The target was Protein ApaG from Brucella anthropi.

Target sequence: MYRAVTRGIEVSVEPFYLEDQSEPEENRYVWGYRITIANNSTETVQLRSRYWQITDANGYVEEVRGPGVVGEQPTLEPGDSFQYSSGCPLTTTSGVMVGRYQMQGNGGSLFEVDIPAFSLDIPEQRRTLN

Starting minibinder, 65 residues: QNNSPLELEREEYERRAREVAEEELPGARLVAINFKRPQMAKFYDDEDETLYVFFVKGRPIYFFP

The two are predicted to dock like this:
Amino acid sequence: MYRAVTRGIEVSVEPFYLEDQSEPEENRYVWGYRITIANNSTETVQLRSRYWQITDANGYVEEVRGPGVVGEQPTLEPGDSFQYSSGCPLTTTSGVMVGRYQMQGNGGSLFEVDIPAFSLDIPEQRRTLN
Amino acid sequence: QNNSPLELEREEYERRAREVAEEELPGARLVAINFKRPQMAKFYDDEDETLYVFFVKGRPIYFFP
Repeated sequence: MYRAVTRGIEVSVEPFYLEDQSEPEENRYVWGYRITIANNSTETVQLRSRYWQITDANGYVEEVRGPGVVGEQPTLEPGDSFQYSSGCPLTTTSGVMVGRYQMQGNGGSLFEVDIPAFSLDIPEQRRTLN
Repeated sequence: QNNSPLELEREEYERRAREVAEEELPGARLVAINFKRPQMAKFYDDEDETLYVFFVKGRPIYFFP
């Protein structure tokens, strides 16, 4: 479990390897991640957009941007949380993701909330013939 | 080399990937496709949204990271 807090907004990430969607013999390694965004501040905020840097084991960096998360731009009142899952394919057996959300607060002001850097790792390796 | 079965596989793979992308991100354009190791397609739309599409045992898998 990875965590970061920005202005009372807590972002928690639980990554997990998706063996059923991975094909190591084809150099495809897929991870899911479950993200919880908790508003522990006193202000209502709305998630507007996201940004990722995804780095594979060879140092190749992919940048991803987009509106919302999984098609939503949740509004979080004080004490609210929102949870979603998505995934990331790599061509290497490990990598790192790090990012940020753009949030809109009271009065329409925009600010960024950190997504903690987290490792994409295979918990156990097997020979391809298994 | 047998080009006929490979060519159909590549054309069918691209066709299926475009079908998924049209459903999940209408108006997206194919920006990269790998036909082997791994077979995977990547699409962008005009708002910089990124969609990955691939197939496992014939089933479509897609992600917006």

Every structure and binding outcome described here was computed, and none was measured.

## Variant 1: V56W

Our calculations indicated that V56W in the binder disfavored complex formation. The valine, on the binder's third strand, had rested against target Q21, whereas the tryptophan variant could not be placed reliably on the target. The large ring may have been too much for that spot. The starting design remained the incumbent, the best design so far.

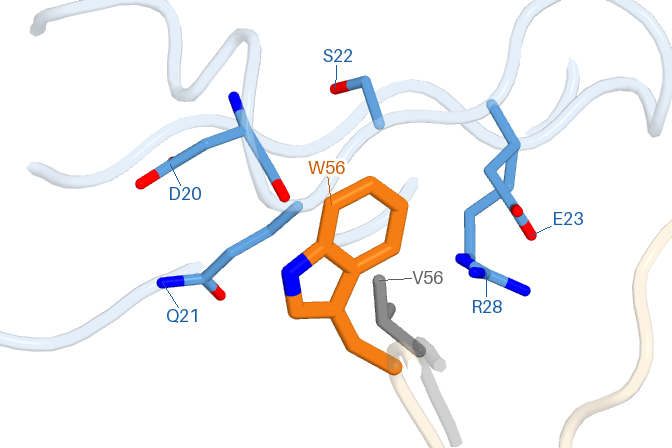
V56W near target D20, Q21, S22, E23 and R28, with the old side chain in gray, the new one in orange and target residues in blue. Throughout, dashed lines are the polar contacts of just the one model drawn; only those that persist from model to model count as bonds in the text.

## Variant 2: E19R

The predicted binding verdict on E19R was a loss. Binder E19 sat in the first helix and had no consistent contact with the target, yet reversing its charge left the binding geometry uncertain. The contacts did not explain this, and the swap was dropped.

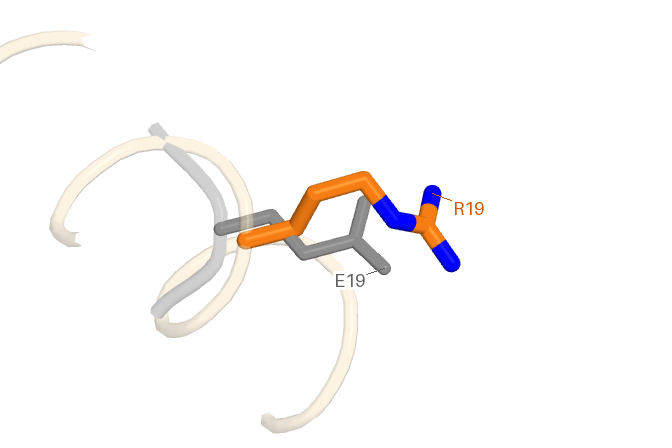
E19R laid onto the earlier design's pose, with no target residue close enough to draw.

## Variant 3: D48G

When it came to D48G, modelled binding got better. This position on the binder's third strand only grazed target R65, both before and after the swap, so the contacts offered no clear reason. Glycine tolerates backbone angles that other residues find costly, and it may have eased local strain. The D48G variant became the incumbent.

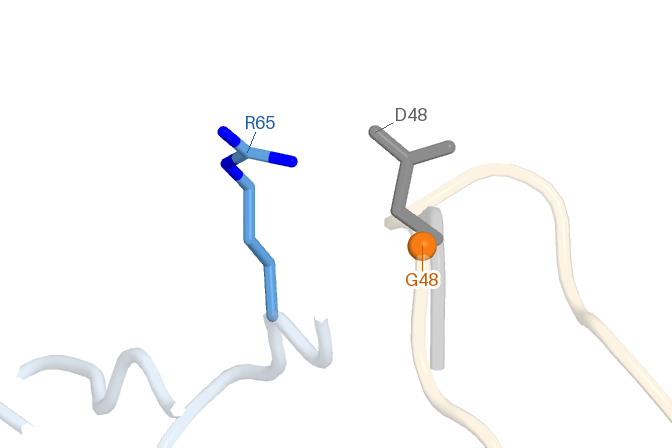
D48G beside target R65.

## Variant 4: Y52L

Once Y52L was introduced, the predicted interaction weakened. Both side chains reached from the binder's third strand to target P89. A flat aromatic ring often stacks well against proline, and branched leucine probably made a poorer version of the same contact. The binder kept Y52.

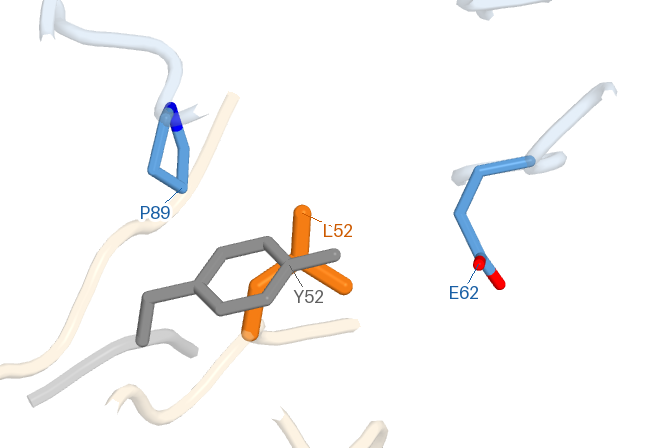
Y52L with target E62 and P89.

## Variant 5: F54D

The calculations indicated that F54D strongly disfavored the complex. Binder F54, on the third strand, had lain against target R28 and V30, and with aspartate there no dependable binding arrangement emerged. A short, charged side chain was presumably a poor substitute for a ring covering valine and the hydrocarbon stem of arginine. The incumbent stood.

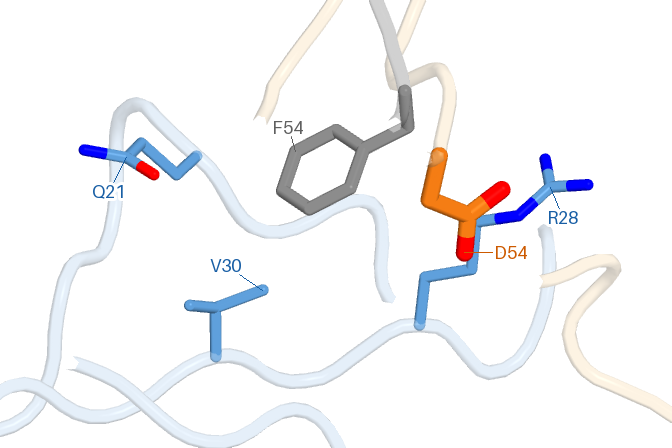
F54D with target Q21, R28 and V30.

## Variant 6: M40F

For M40F, the computed verdict was worse binding. Methionine on the binder's second strand had touched target R28 and P89. Phenylalanine kept P89 but traded R28 for T91, while nearby binder P38 lost its contacts with target R28 and T91. The rigid ring may have displaced the neighboring loop, which flexible methionine could accommodate. M40 stayed.

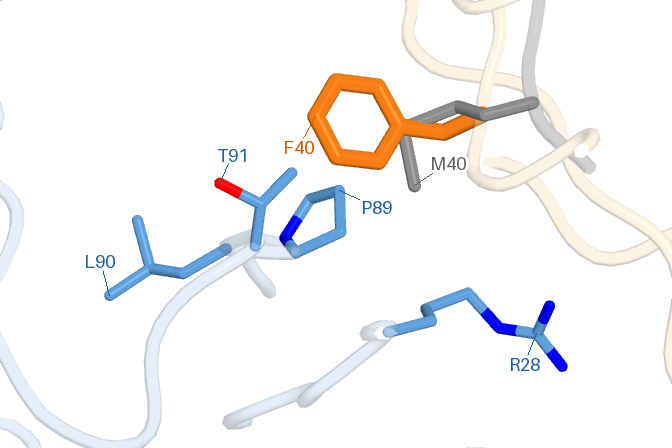
M40F among target R28, P89, L90 and T91.

## Variant 7: P65E

With P65E, predicted binding got much worse. The binder's last residue had nestled against target V64 and hydrogen-bonded through its backbone to target R50. Glutamate might seem a natural partner for that arginine, but the variant had no trustworthy placement on the target. Proline's compact, nonpolar ring and restricted backbone probably suited the site better, and it was retained.

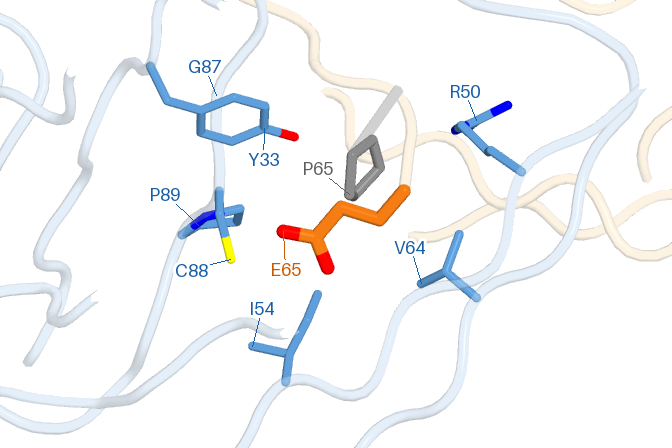
P65E laid onto the earlier design's pose, with target residues including Y33, R50, I54 and V64.

## Variant 8: K36R+M40K+F63H

Once K36R+M40K+F63H went in, the modelled interaction weakened sharply, and the binder's position became uncertain. In the incumbent, loop residue K36 had only brushed target E26, while M40 had met target R28 and P89, and F63 on the fourth strand had covered target V30, S86 and G87.

Making those hydrophobic side chains charged or polar was a plausible cause, but no single swap could be blamed. None was carried forward.

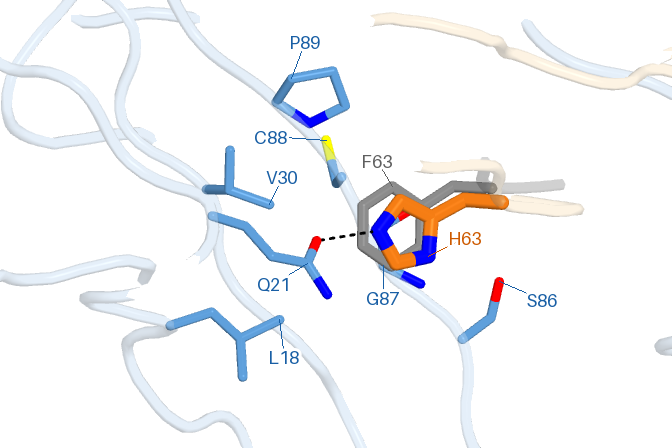
F63H with target residues including V30, S86 and G87.

## Variant 9: P60F

Our calculations showed P60F heavily disfavoring complex formation. Binder P60, on the fourth strand, had made no lasting contact with the target, yet the variant lacked a convincing bound arrangement. The contacts gave no explanation, though the proline may have helped shape the binder itself. The swap was discarded.

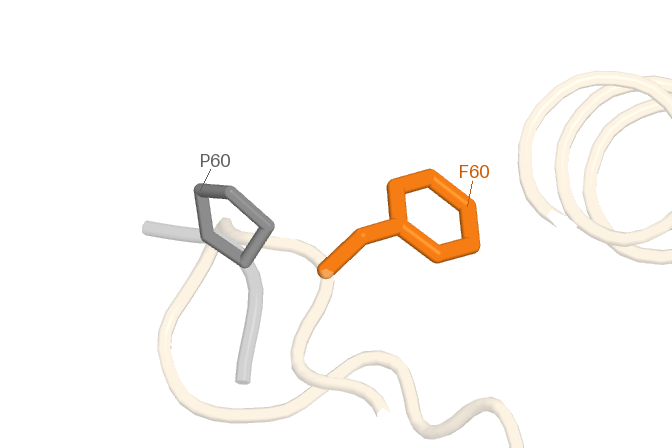
P60F, with no target residue near enough to be shown.

## Variant 10: G48E+F63T+F64T

The predicted verdict on G48E+F63T+F64T was far weaker binding. Binder G48 had skimmed target R65, F63 had lain over target V30, S86 and G87, and the backbone of F64 had hydrogen-bonded to S86. After the swaps, the complex was too uncertain to assign contacts.

Threonine could hardly have covered the same surface as F63, but the loss of glycine or the change at position 64 may also have mattered. The incumbent was unchanged.

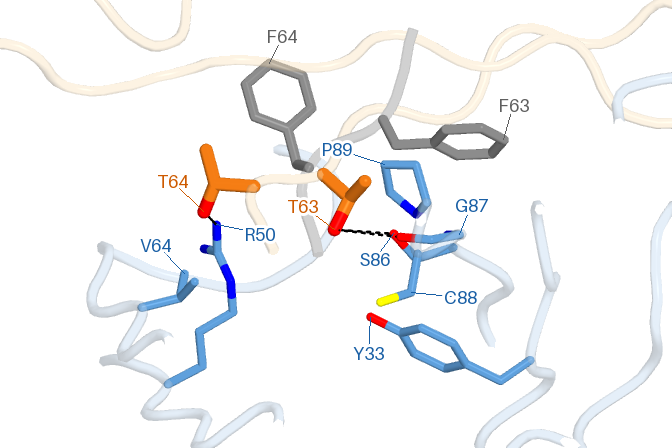
F63T+F64T with target residues including R50, S86, G87 and P89.

## Variant 11: F54Y

As for F54Y, computed binding got far worse. The binder's new tyrosine still leaned on target R28 but no longer touched target V30. Tyrosine adds only a hydroxyl, which may have lacked room or a hydrogen-bond partner and so shifted the ring. Together with F54D, this suggested a site intolerant of polar groups, and F54 was kept.

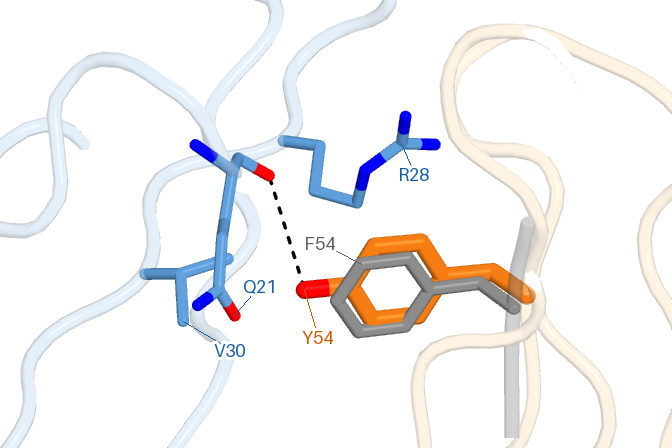
F54Y beside target Q21, R28 and V30.

## Variant 12: E49D

Once E49D was introduced, the predicted interaction persisted at about the same strength. The shorter acid on the binder's third strand preserved the salt bridge to target R50, and added a backbone-to-backbone hydrogen bond with target R65 and contact with target G66. Binder P65 also reached target I54. These extra contacts brought no clear advantage, so the incumbent held its place.

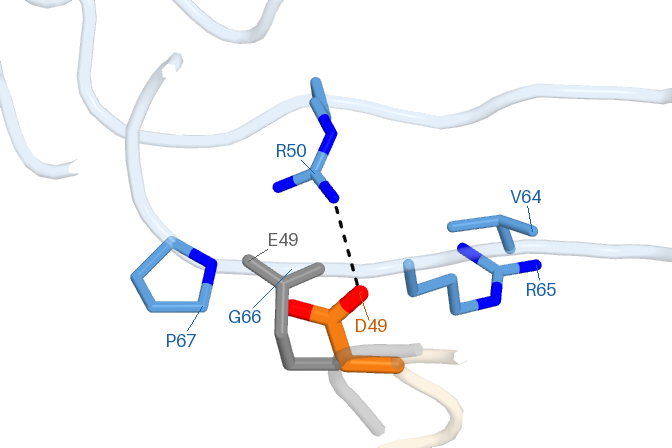
E49D with target R50 and the stretch from V64 to P67.

## Variant 13: F64L

According to the calculations, F64L favored complex formation. This residue in the binder's tail hydrogen-bonded to target S86 through its backbone, and leucine preserved that bond.

The contacts changed elsewhere. Binder G48 gained a backbone-to-backbone hydrogen bond with target R65, binder E49 met target G66, and binder P65 moved from target V64 to I54. The smaller side chain may have let the tail and third strand settle more comfortably. F64L joined D48G in the new incumbent.

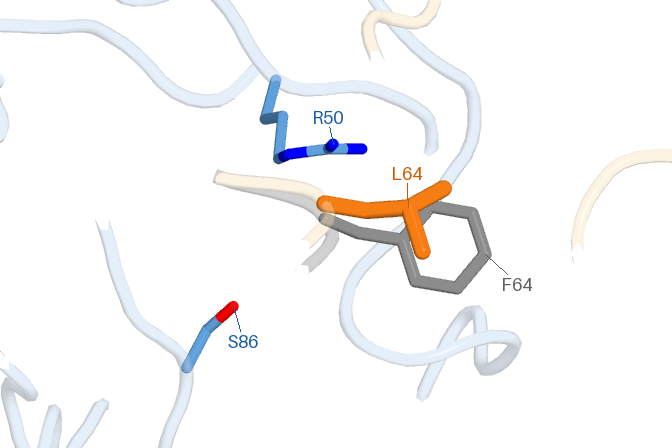
F64L with target R50 and S86.

## Variant 14: R37V

The modelled verdict on R37V was a large loss of binding. From a binder loop, R37 had hydrogen-bonded to the backbone of target E25, lain along target E26, and bonded to E26 through its own backbone. Valine touched target E26 and N27 but made neither hydrogen bond. It probably lacked the reach and positive charge suited to this acidic loop, and R37 stayed.

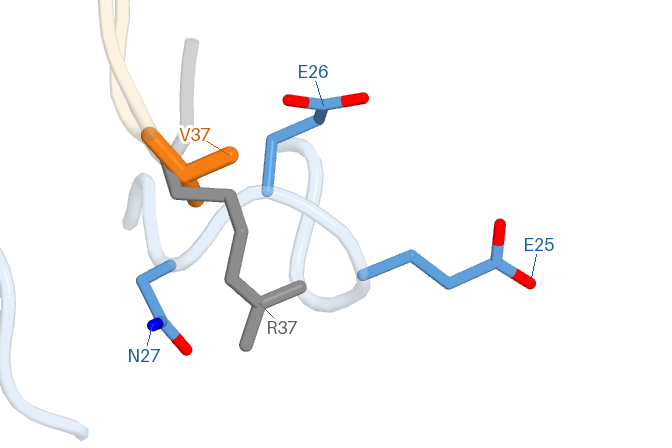
R37V beside target E25, E26 and N27.

## Variant 15: Y44R

When it came to Y44R, predicted binding improved. Tyrosine on the binder's second strand had offered a hydrogen bond to target E62, and arginine turned that into a salt bridge. A positive partner for the glutamate was the likely benefit. Y44R was carried forward with D48G and F64L.

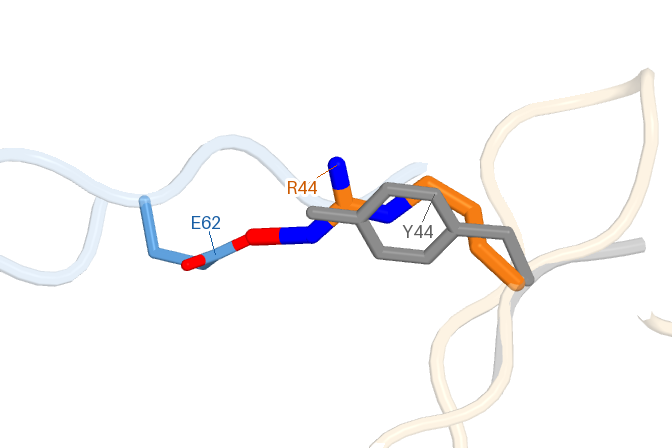
Y44R next to target E62.

## Variant 16: R37M

With R37M in place, the computed interaction weakened greatly. Methionine still lay against target E26, but the backbone hydrogen bond to that residue disappeared, and a contact gained between binder F63 and target S86 did not compensate. Since long methionine and short valine both fared badly, arginine's charged, hydrogen-bonding tip seemed to matter beyond mere length. The incumbent kept R37.

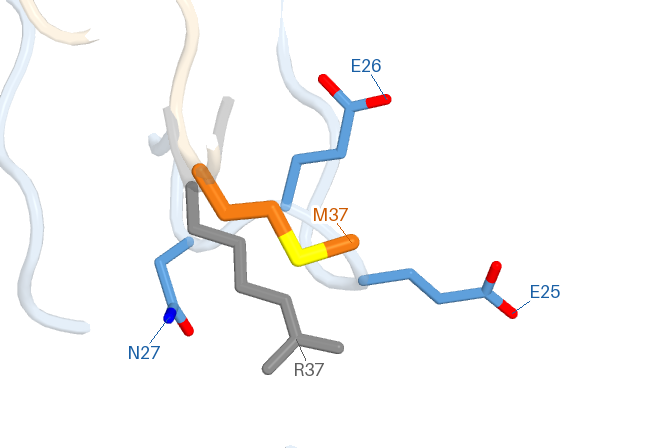
R37M with target E25, E26 and N27.

## Variant 17: A32E+E49D+T50V

Our calculations indicated that A32E+E49D+T50V favored the complex. Binder position 32, on the first strand, had no regular target contact either way. D49 kept the salt bridge to target R50, the backbone bond to target R65 and the contacts with R65 and G66, although it no longer touched target P67. On the binder's third strand, V50 met target V64 as threonine had.

Replacing threonine's hydroxyl with a methyl may have suited that nonpolar neighbor. However, E49D alone had been roughly neutral in an earlier incumbent, and the other swaps were never tried separately, so the credit belonged to the combination. All three were kept.

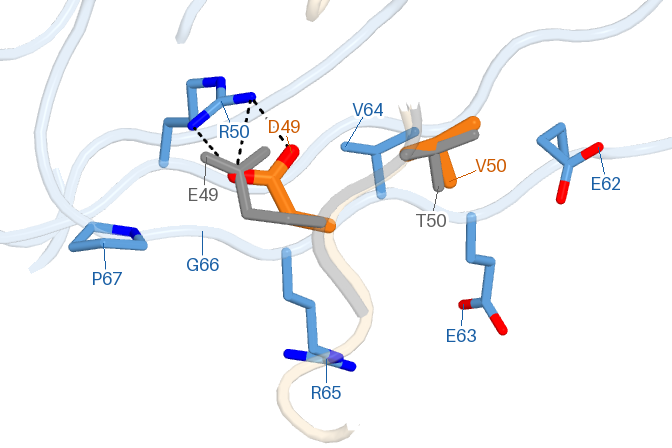
E49D+T50V with target R50 and the stretch from E62 to P67.

## What the target wants from a binder

The best design overall carried A32E+Y44R+D48G+E49D+T50V+F64L. Its predicted binding was far better than that of the starting design, and its interface was modelled with confidence.

Final sequence: QNNSPLELEREEYERRAREVAEEELPGARLVEINFKRPQMAKFRDDEGDVLYVFFVKGRPIYFLP

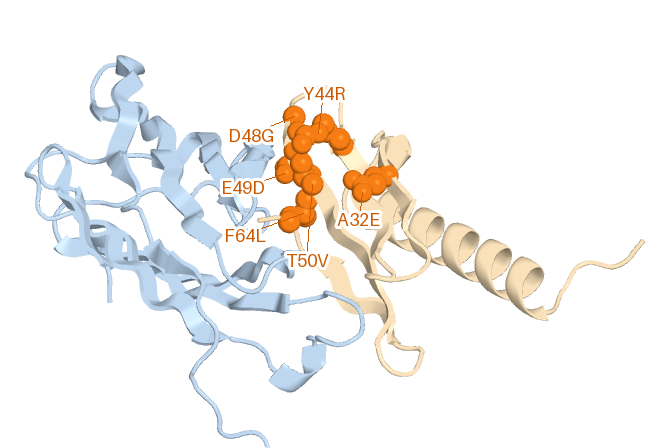
The whole final complex, with the target in pale blue, the binder in pale orange and side chains that differ from the start as orange spheres.

The predictions favored a hydrophobic center on the binder's strands: F54 against target Q21, R28 and V30, F63 over target V30, S86 and G87, and flexible M40 and aromatic Y52 against target P89. The evidence for F63 was less direct, because it changed only alongside other residues.

Around that center, they favored complementary charges. Binder R37 faced the target's acidic E25 and E26, binder K42 and R44 paired with target E62, and either acid at binder position 49 paired with target R50. Backbone hydrogen bonds completed the interface, from binder G48 and D49 to target R65, from L64 to target S86, and from P65 to target R50. Glycine was preferred to aspartate at binder position 48, and leucine to phenylalanine at 64, while V50 against target V64 was part of a favorable combination.

The predictions argued against polar groups at binder position 54, nonpolar replacements for R37, bulky rings at 40 or 56, leucine at 52 and glutamate at 65. They also disfavored E19R and P60F, so a binder residue with no consistent target contact was not necessarily free to change.